Scientist: The target is the GpW protein from Roseibium.

Target sequence: MTVSTMIDIGGELVDLTKPCDMVLALKKQRLLVSLGKSVLIIRLGSEEVTYNRANLAKLDALIAEYQTGCDRASGNIKRGRARSIRWV

Starting minibinder: PVEAVKALLRKYRRGSPRARLVATFLANFFEIKMEQIAAGASPGERRREMEEAAERFLRIAERILRPVEHQ

Predicted structure:
Amino acid sequence: MTVSTMIDIGGELVDLTKPCDMVLALKKQRLLVSLGKSVLIIRLGSEEVTYNRANLAKLDALIAEYQTGCDRASGNIKRGRARSIRWV
Amino acid sequence: PVEAVKALLRKYRRGSPRARLVATFLANFFEIKMEQIAAGASPGERRREMEEAAERFLRIAERILRPVEHQ
Repeated sequence: MTVSTMIDIGGELVDLTKPCDMVLALKKQRLLVSLGKSVLIIRLGSEEVTYNRANLAKLDALIAEYQTGCDRASGNIKRGRARSIRWV
Repeated sequence: PVEAVKALLRKYRRGSPRARLVATFLANFFEIKMEQIAAGASPGERRREMEEAAERFLRIAERILRPVEHQ
């Protein structure tokens, strides 16, 4: 078994250290869970957890953190660029 | 062992931006894992199952976070 940063998100292998890839995979699954069509199973090595409608807040918090990481990794900076003054 | 996982994740959340993101994921995952065990464990086995899962998780988390911090 490979010790890696790859995890299984709903059947898709995604690299934990690639925030933009994580965001895409998590948002896709978040939609399916919110519609009640499925639960999300995330597997990490031999461990697994299930996200369902009851714990979507934890999934949303995770997505938000990874979205921020994706924005920073891509060089995109949210409006407000770490300062209260909008510009530039 | 549960406290050891929390301490490890807290340490890495103060590390590099990549380590912080990974530690954030691992904390989220672990919290849900503990909730699942607490809700579904057989009578009399809840504590043992939580401790065993935390032991396994600690080893997994260290294997992931150590290389991430050094890159």

Colleague: All the structures and outcomes here are computational predictions about the binding interface, not measurements.

Scientist: What does N28E/K33Q/R56Y do to the binder?

Colleague: It performs about like the starting design in silico. Binder E28 keeps the hydrogen bond to target Y51 but loses the one to the K58 backbone. Binder positions 33 and 56 give up their salt bridges to target E47, instead hydrogen-bonding to E47 and S46 respectively. The starting design remains the incumbent.

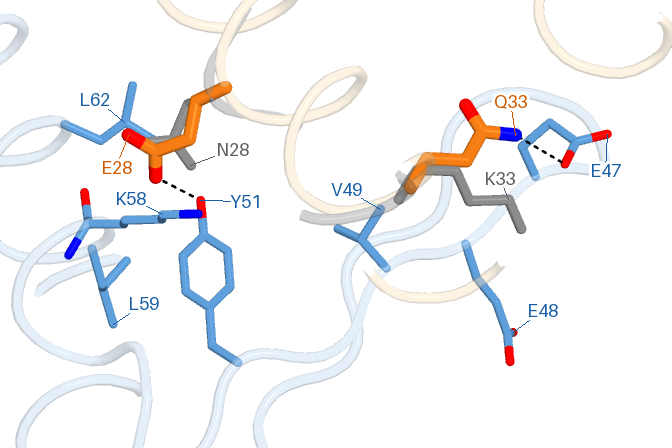
N28E and K33Q near target E47, Y51 and K58, with old side chains gray, new ones orange and target residues blue. Throughout, dashed lines are the polar contacts of just the one model drawn; only those that persist from model to model count as bonds in the text.

Scientist: And K33H alone?

Colleague: Predicted binding is essentially unchanged, so it is not kept. Histidine replaces the salt bridge to target E47 with a hydrogen bond and still rests against V49. A positive charge seems optional here.

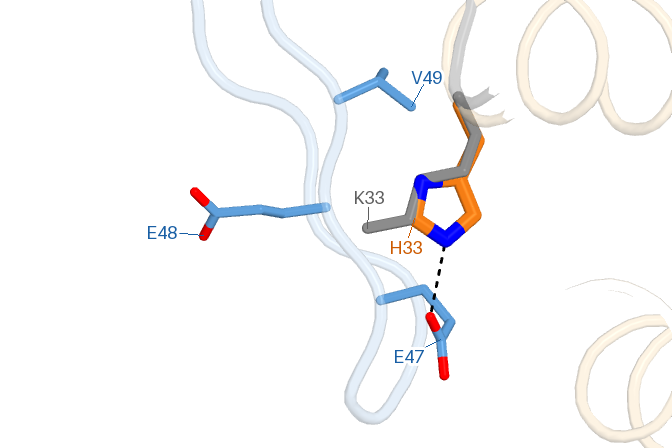
K33H with target E47, E48 and V49.

Scientist: How does I32T fare?

Colleague: It ties with the incumbent in silico. The smaller threonine holds on to target V49 and Y51 but no longer reaches N55 or K58, which suggests those outer contacts contribute little.

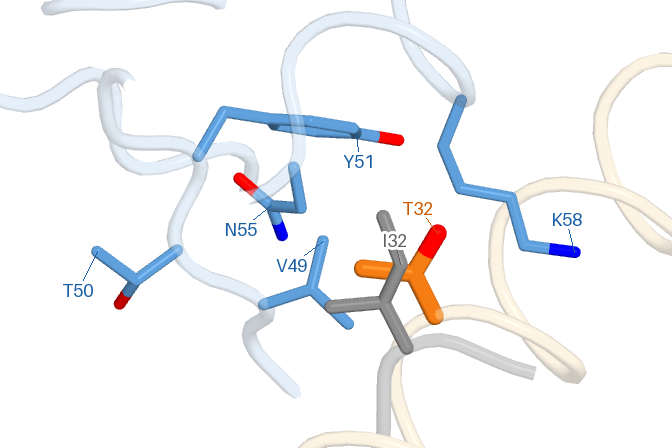
I32T with target V49, Y51, N55 and K58.

Scientist: What about R18K/R56Y/R63P?

Colleague: There is no real change in predicted binding. Binder positions 18 and 63 now only graze target T17 and V3. The tyrosine at 56 trades the E47 salt bridge for packing against that residue and hydrogen bonds to target S46. The incumbent stays.

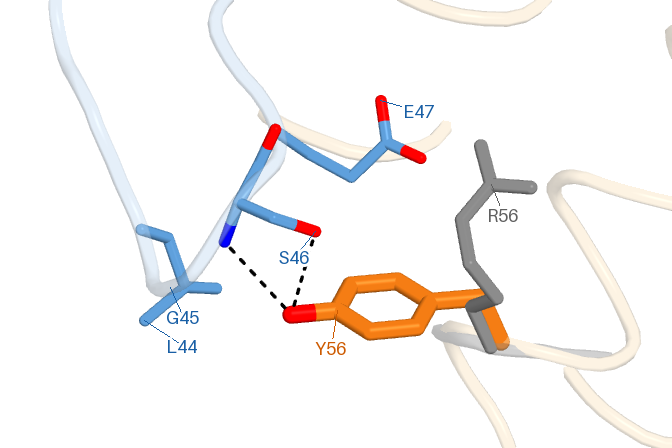
R56Y with target S46 and E47.

Scientist: And L21F/F29E/I60K?

Colleague: That mutant underperforms in silico. Binder F21 reaches more of the target than leucine did, but E29 loses phenylalanine's hold on target I42 and L44 and brings a negative charge near E47. Binder K60 also leaves L44. Stripping cover from that hydrophobic patch is a plausible cause, though no single mutation can be blamed.

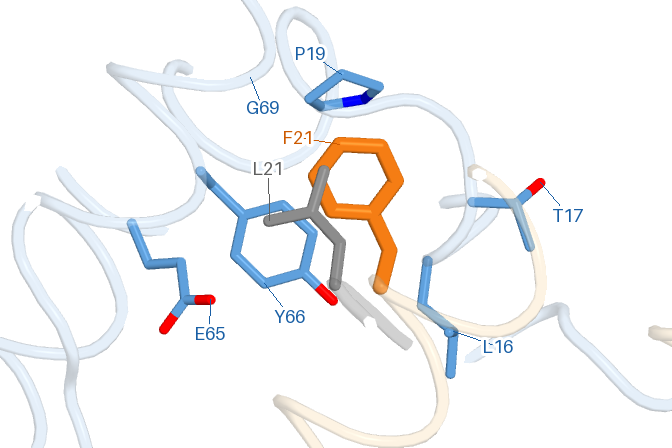
L21F with target T17, P19, Y66 and G69.

Scientist: What happens with I32L?

Colleague: It comes out level with the incumbent in silico. Leucine keeps target V49, Y51 and K58, dropping only N55. As with threonine, the exact shape seems to matter little.

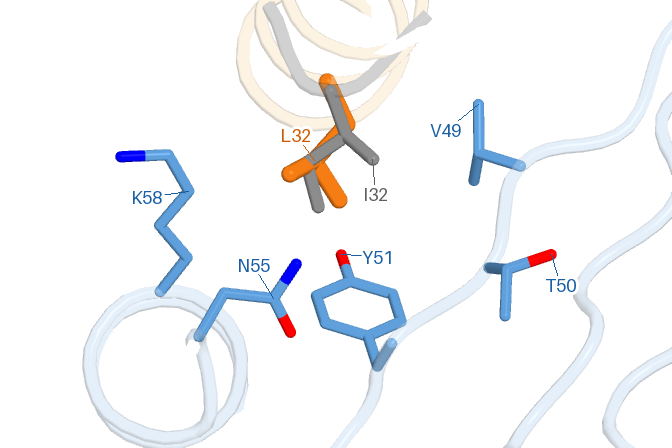
I32L with target V49, Y51, N55 and K58.

Scientist: How about L21K?

Colleague: It is predicted to weaken binding. Leucine lies against target P19 and Y66. Lysine keeps only Y66 and puts its charge near target R72, so lost packing and repulsion may both contribute.

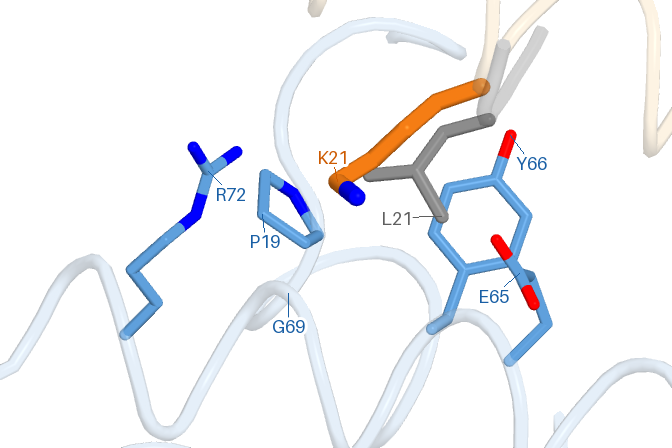
L21K with target P19, Y66 and R72.

Scientist: And N28Q?

Colleague: This mutant outperforms the starting design in silico and becomes the incumbent. Glutamine keeps both hydrogen bonds, to target Y51 and the K58 backbone, and now packs against Y51 rather than L62. The extra methylene may let the amide settle against the ring. Unlike the earlier glutamate, it can still donate a hydrogen bond to a backbone carbonyl.

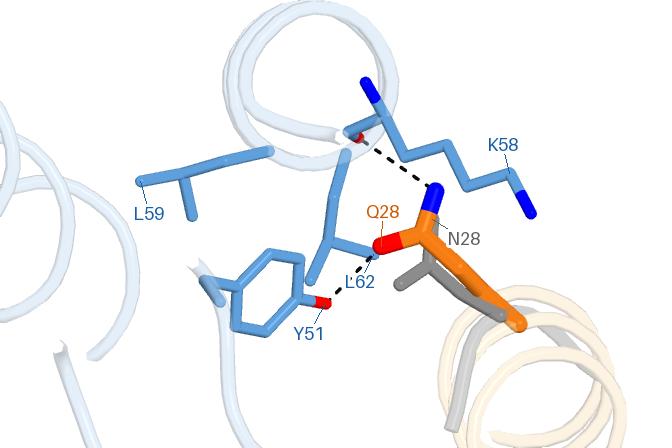
N28Q with target Y51, K58 and L62.

Scientist: What does L21K do now that Q28 is in place?

Colleague: Again it underperforms in silico. This time lysine forms a salt bridge with target E65, but it gives up leucine's packing on P19, E65 and Y66. The charge pair apparently cannot replace that snug fit.

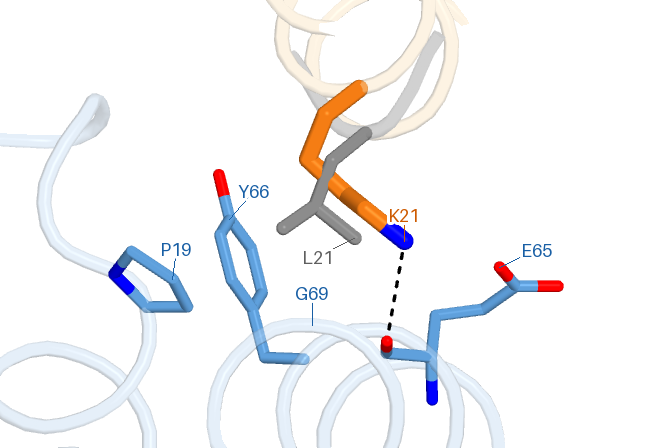
L21K with target P19, E65 and Y66.

Scientist: What about F25V?

Colleague: The prediction is weaker binding. Binder F25 fills a broad hydrophobic pocket of target I7, L16, M22, I42, L62 and Y66. Valine reaches only L16, L62 and Y66, probably leaving the pocket underfilled.

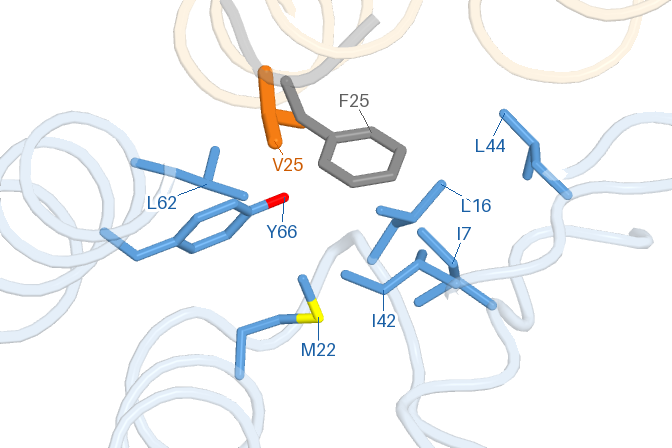
F25V with target I7, L16, M22, I42, L62 and Y66.

Scientist: And L21R/F25M/F29H?

Colleague: It roughly matches the incumbent in silico and is not kept. Binder R21 leaves target P19 but lies along E65, Y66 and G69, hydrogen-bonding to the E65 backbone. The long, flexible methionine retains much of the pocket, including target I7 and L16. Histidine keeps a flat ring against target I42, L44 and V49 and adds a hydrogen bond to the E47 backbone.

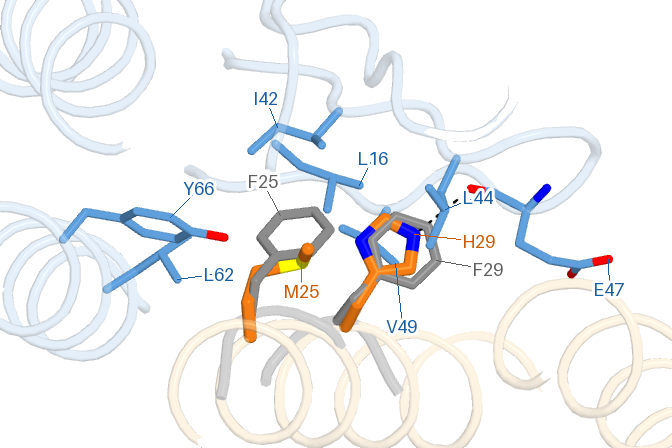
F25M and F29H with target L16, I42, L44, E47, V49 and L62.

Scientist: How does F57M do?

Colleague: Predicted binding hardly moves. The phenylalanine only brushes target L44, and methionine only brushes E47, so there is little to gain or lose.

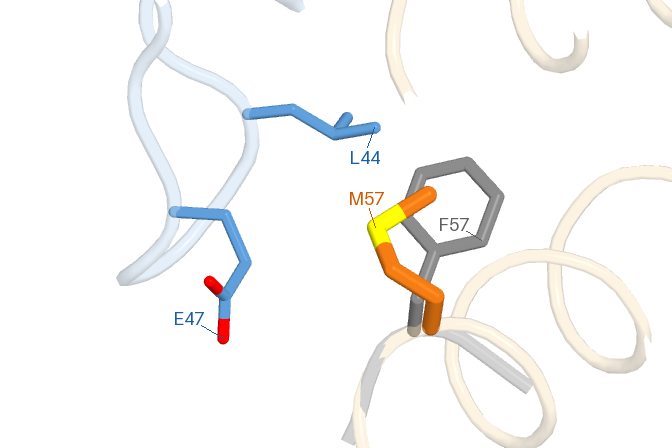
F57M with target L44 and E47.

Scientist: What about L21V/F25I/K33R?

Colleague: It underperforms by a wide margin in silico. Binder V21 keeps only target Y66, and I25 only L62 and Y66. Arginine at 33 preserves the salt bridge to target E47, so the likelier cause is shrinking two neighboring hydrophobic side chains together.

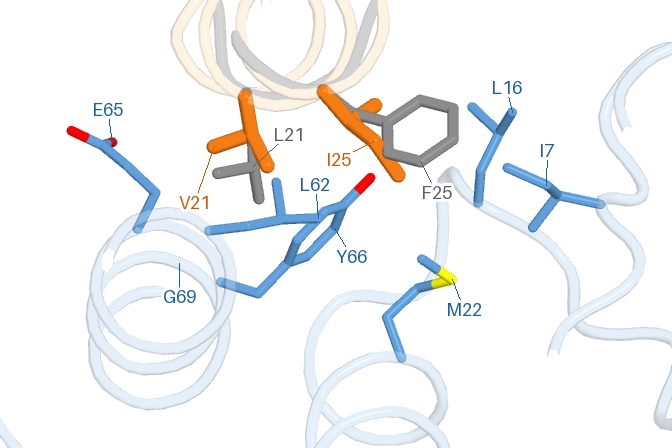
F25I and L21V with target I7, L16, M22, L62, E65 and Y66.

Scientist: And F25I by itself?

Colleague: That is also predicted to weaken binding, though less than the triple mutant. Isoleucine touches target I7, L62 and Y66 but misses L16, M22 and I42. Like valine, it is branched near the backbone and seems too short for this pocket.

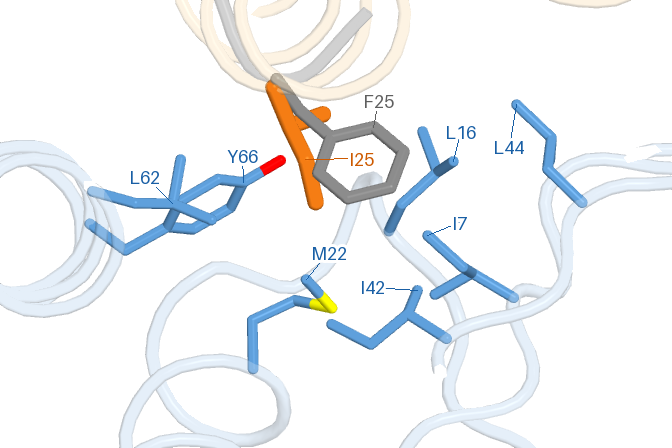
F25I with target I7, L16, M22, I42, L62 and Y66.

Scientist: What does Q36E do?

Colleague: It makes no appreciable difference in silico. Glutamate rests on target V49 and hydrogen-bonds to the T50 backbone just as glutamine does, so the charge appears tolerated.

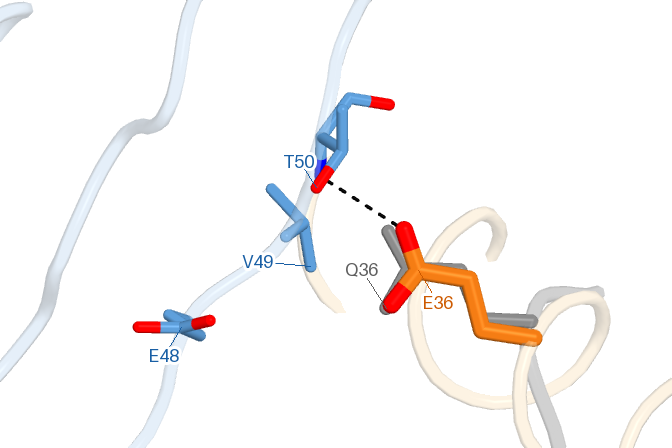
Q36E with target V49 and T50.

Scientist: How about L21R alone?

Colleague: It is predicted to weaken binding. Arginine loses target P19 and, while lying along E65, Y66 and G69, comes close to the like-charged R72. Since it broke even alongside F25M/F29H, those mutations may have offset its cost or let it sit differently.

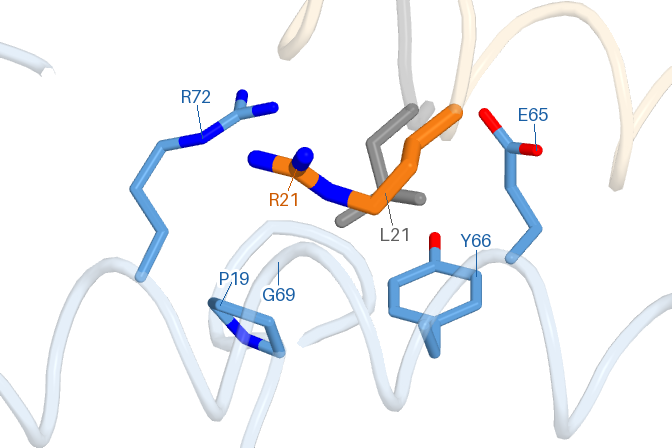
L21R with target P19, E65, Y66, G69 and R72.

Scientist: And K33H/L65F/P67A?

Colleague: This mutant far outperforms the incumbent in silico and takes its place. Binder H33 swaps the salt bridge for a hydrogen bond to target E47, packs on E47 and V49, and bonds to the E48 backbone. Binder F57 now settles against target L44. Yet binder F65 has no lasting target contact, A67 only skims target S4 and T5, and K33H alone was neutral on the starting design. The contacts don't explain so large a gain. Replacing proline might steady the binder's third helix, but no mutant tests that separately.

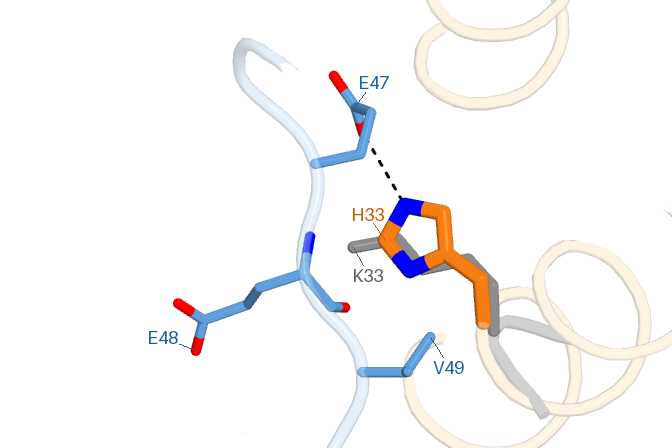
K33H with target E47, E48 and V49.

Scientist: What about T24I/F29N/I32L?

Colleague: It is predicted to weaken binding sharply. Binder I24 still lies against target E65, while L32 loses Y51. The small, polar N29 keeps only target V49, abandoning I42, L44, E47 and E48. I32L was neutral earlier, so losing the ring at 29 is the leading suspect, though it is not isolated.

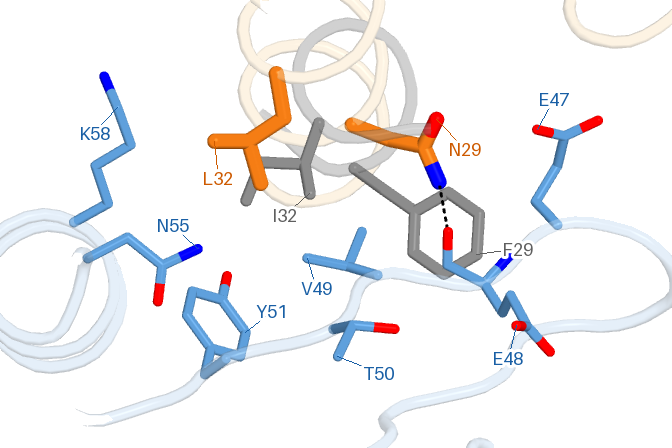
I32L and F29N with target E47, E48, V49, Y51 and K58.

Scientist: Which design comes out best overall?

Colleague: The one carrying N28Q/K33H/L65F/P67A. It far outperforms the starting design in silico, with a confidently predicted interface.

Its sequence is: PVEAVKALLRKYRRGSPRARLVATFLAQFFEIHMEQIAAGASPGERRREMEEAAERFLRIAERIFRAVEHQ

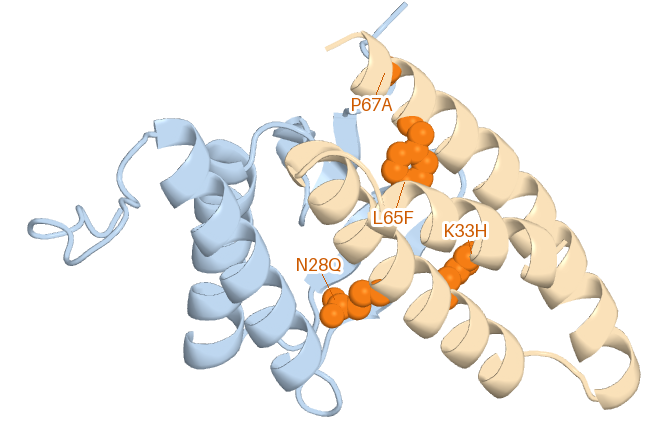
The final complex, with the target pale blue, the binder pale orange and side chains that differ from the start as orange spheres.

Scientist: So what does this target want from a binder?

Colleague: The predictions favor large hydrophobic side chains along the binder's second helix: leucine at 21 against target P19 and Y66, phenylalanine at 25 in the pocket around target I7, L16 and L62, and a ring at 29 over target I42, L44 and V49. Methionine at 25 and histidine at 29 are tolerated in combination.

At binder position 28 they favor glutamine, hydrogen-bonded to target Y51 and the K58 backbone. They also favor H33, beside target E47, together with binder F65 and A67, although the credit cannot be divided. Binder positions 32 and 36 accept the substitutions tried, and individual salt bridges to target E47 look replaceable.

They disfavor lysine or arginine at binder position 21 and short, branched residues at 25. With less certainty, because those mutations came in groups, they also argue against an acidic or small polar residue at 29.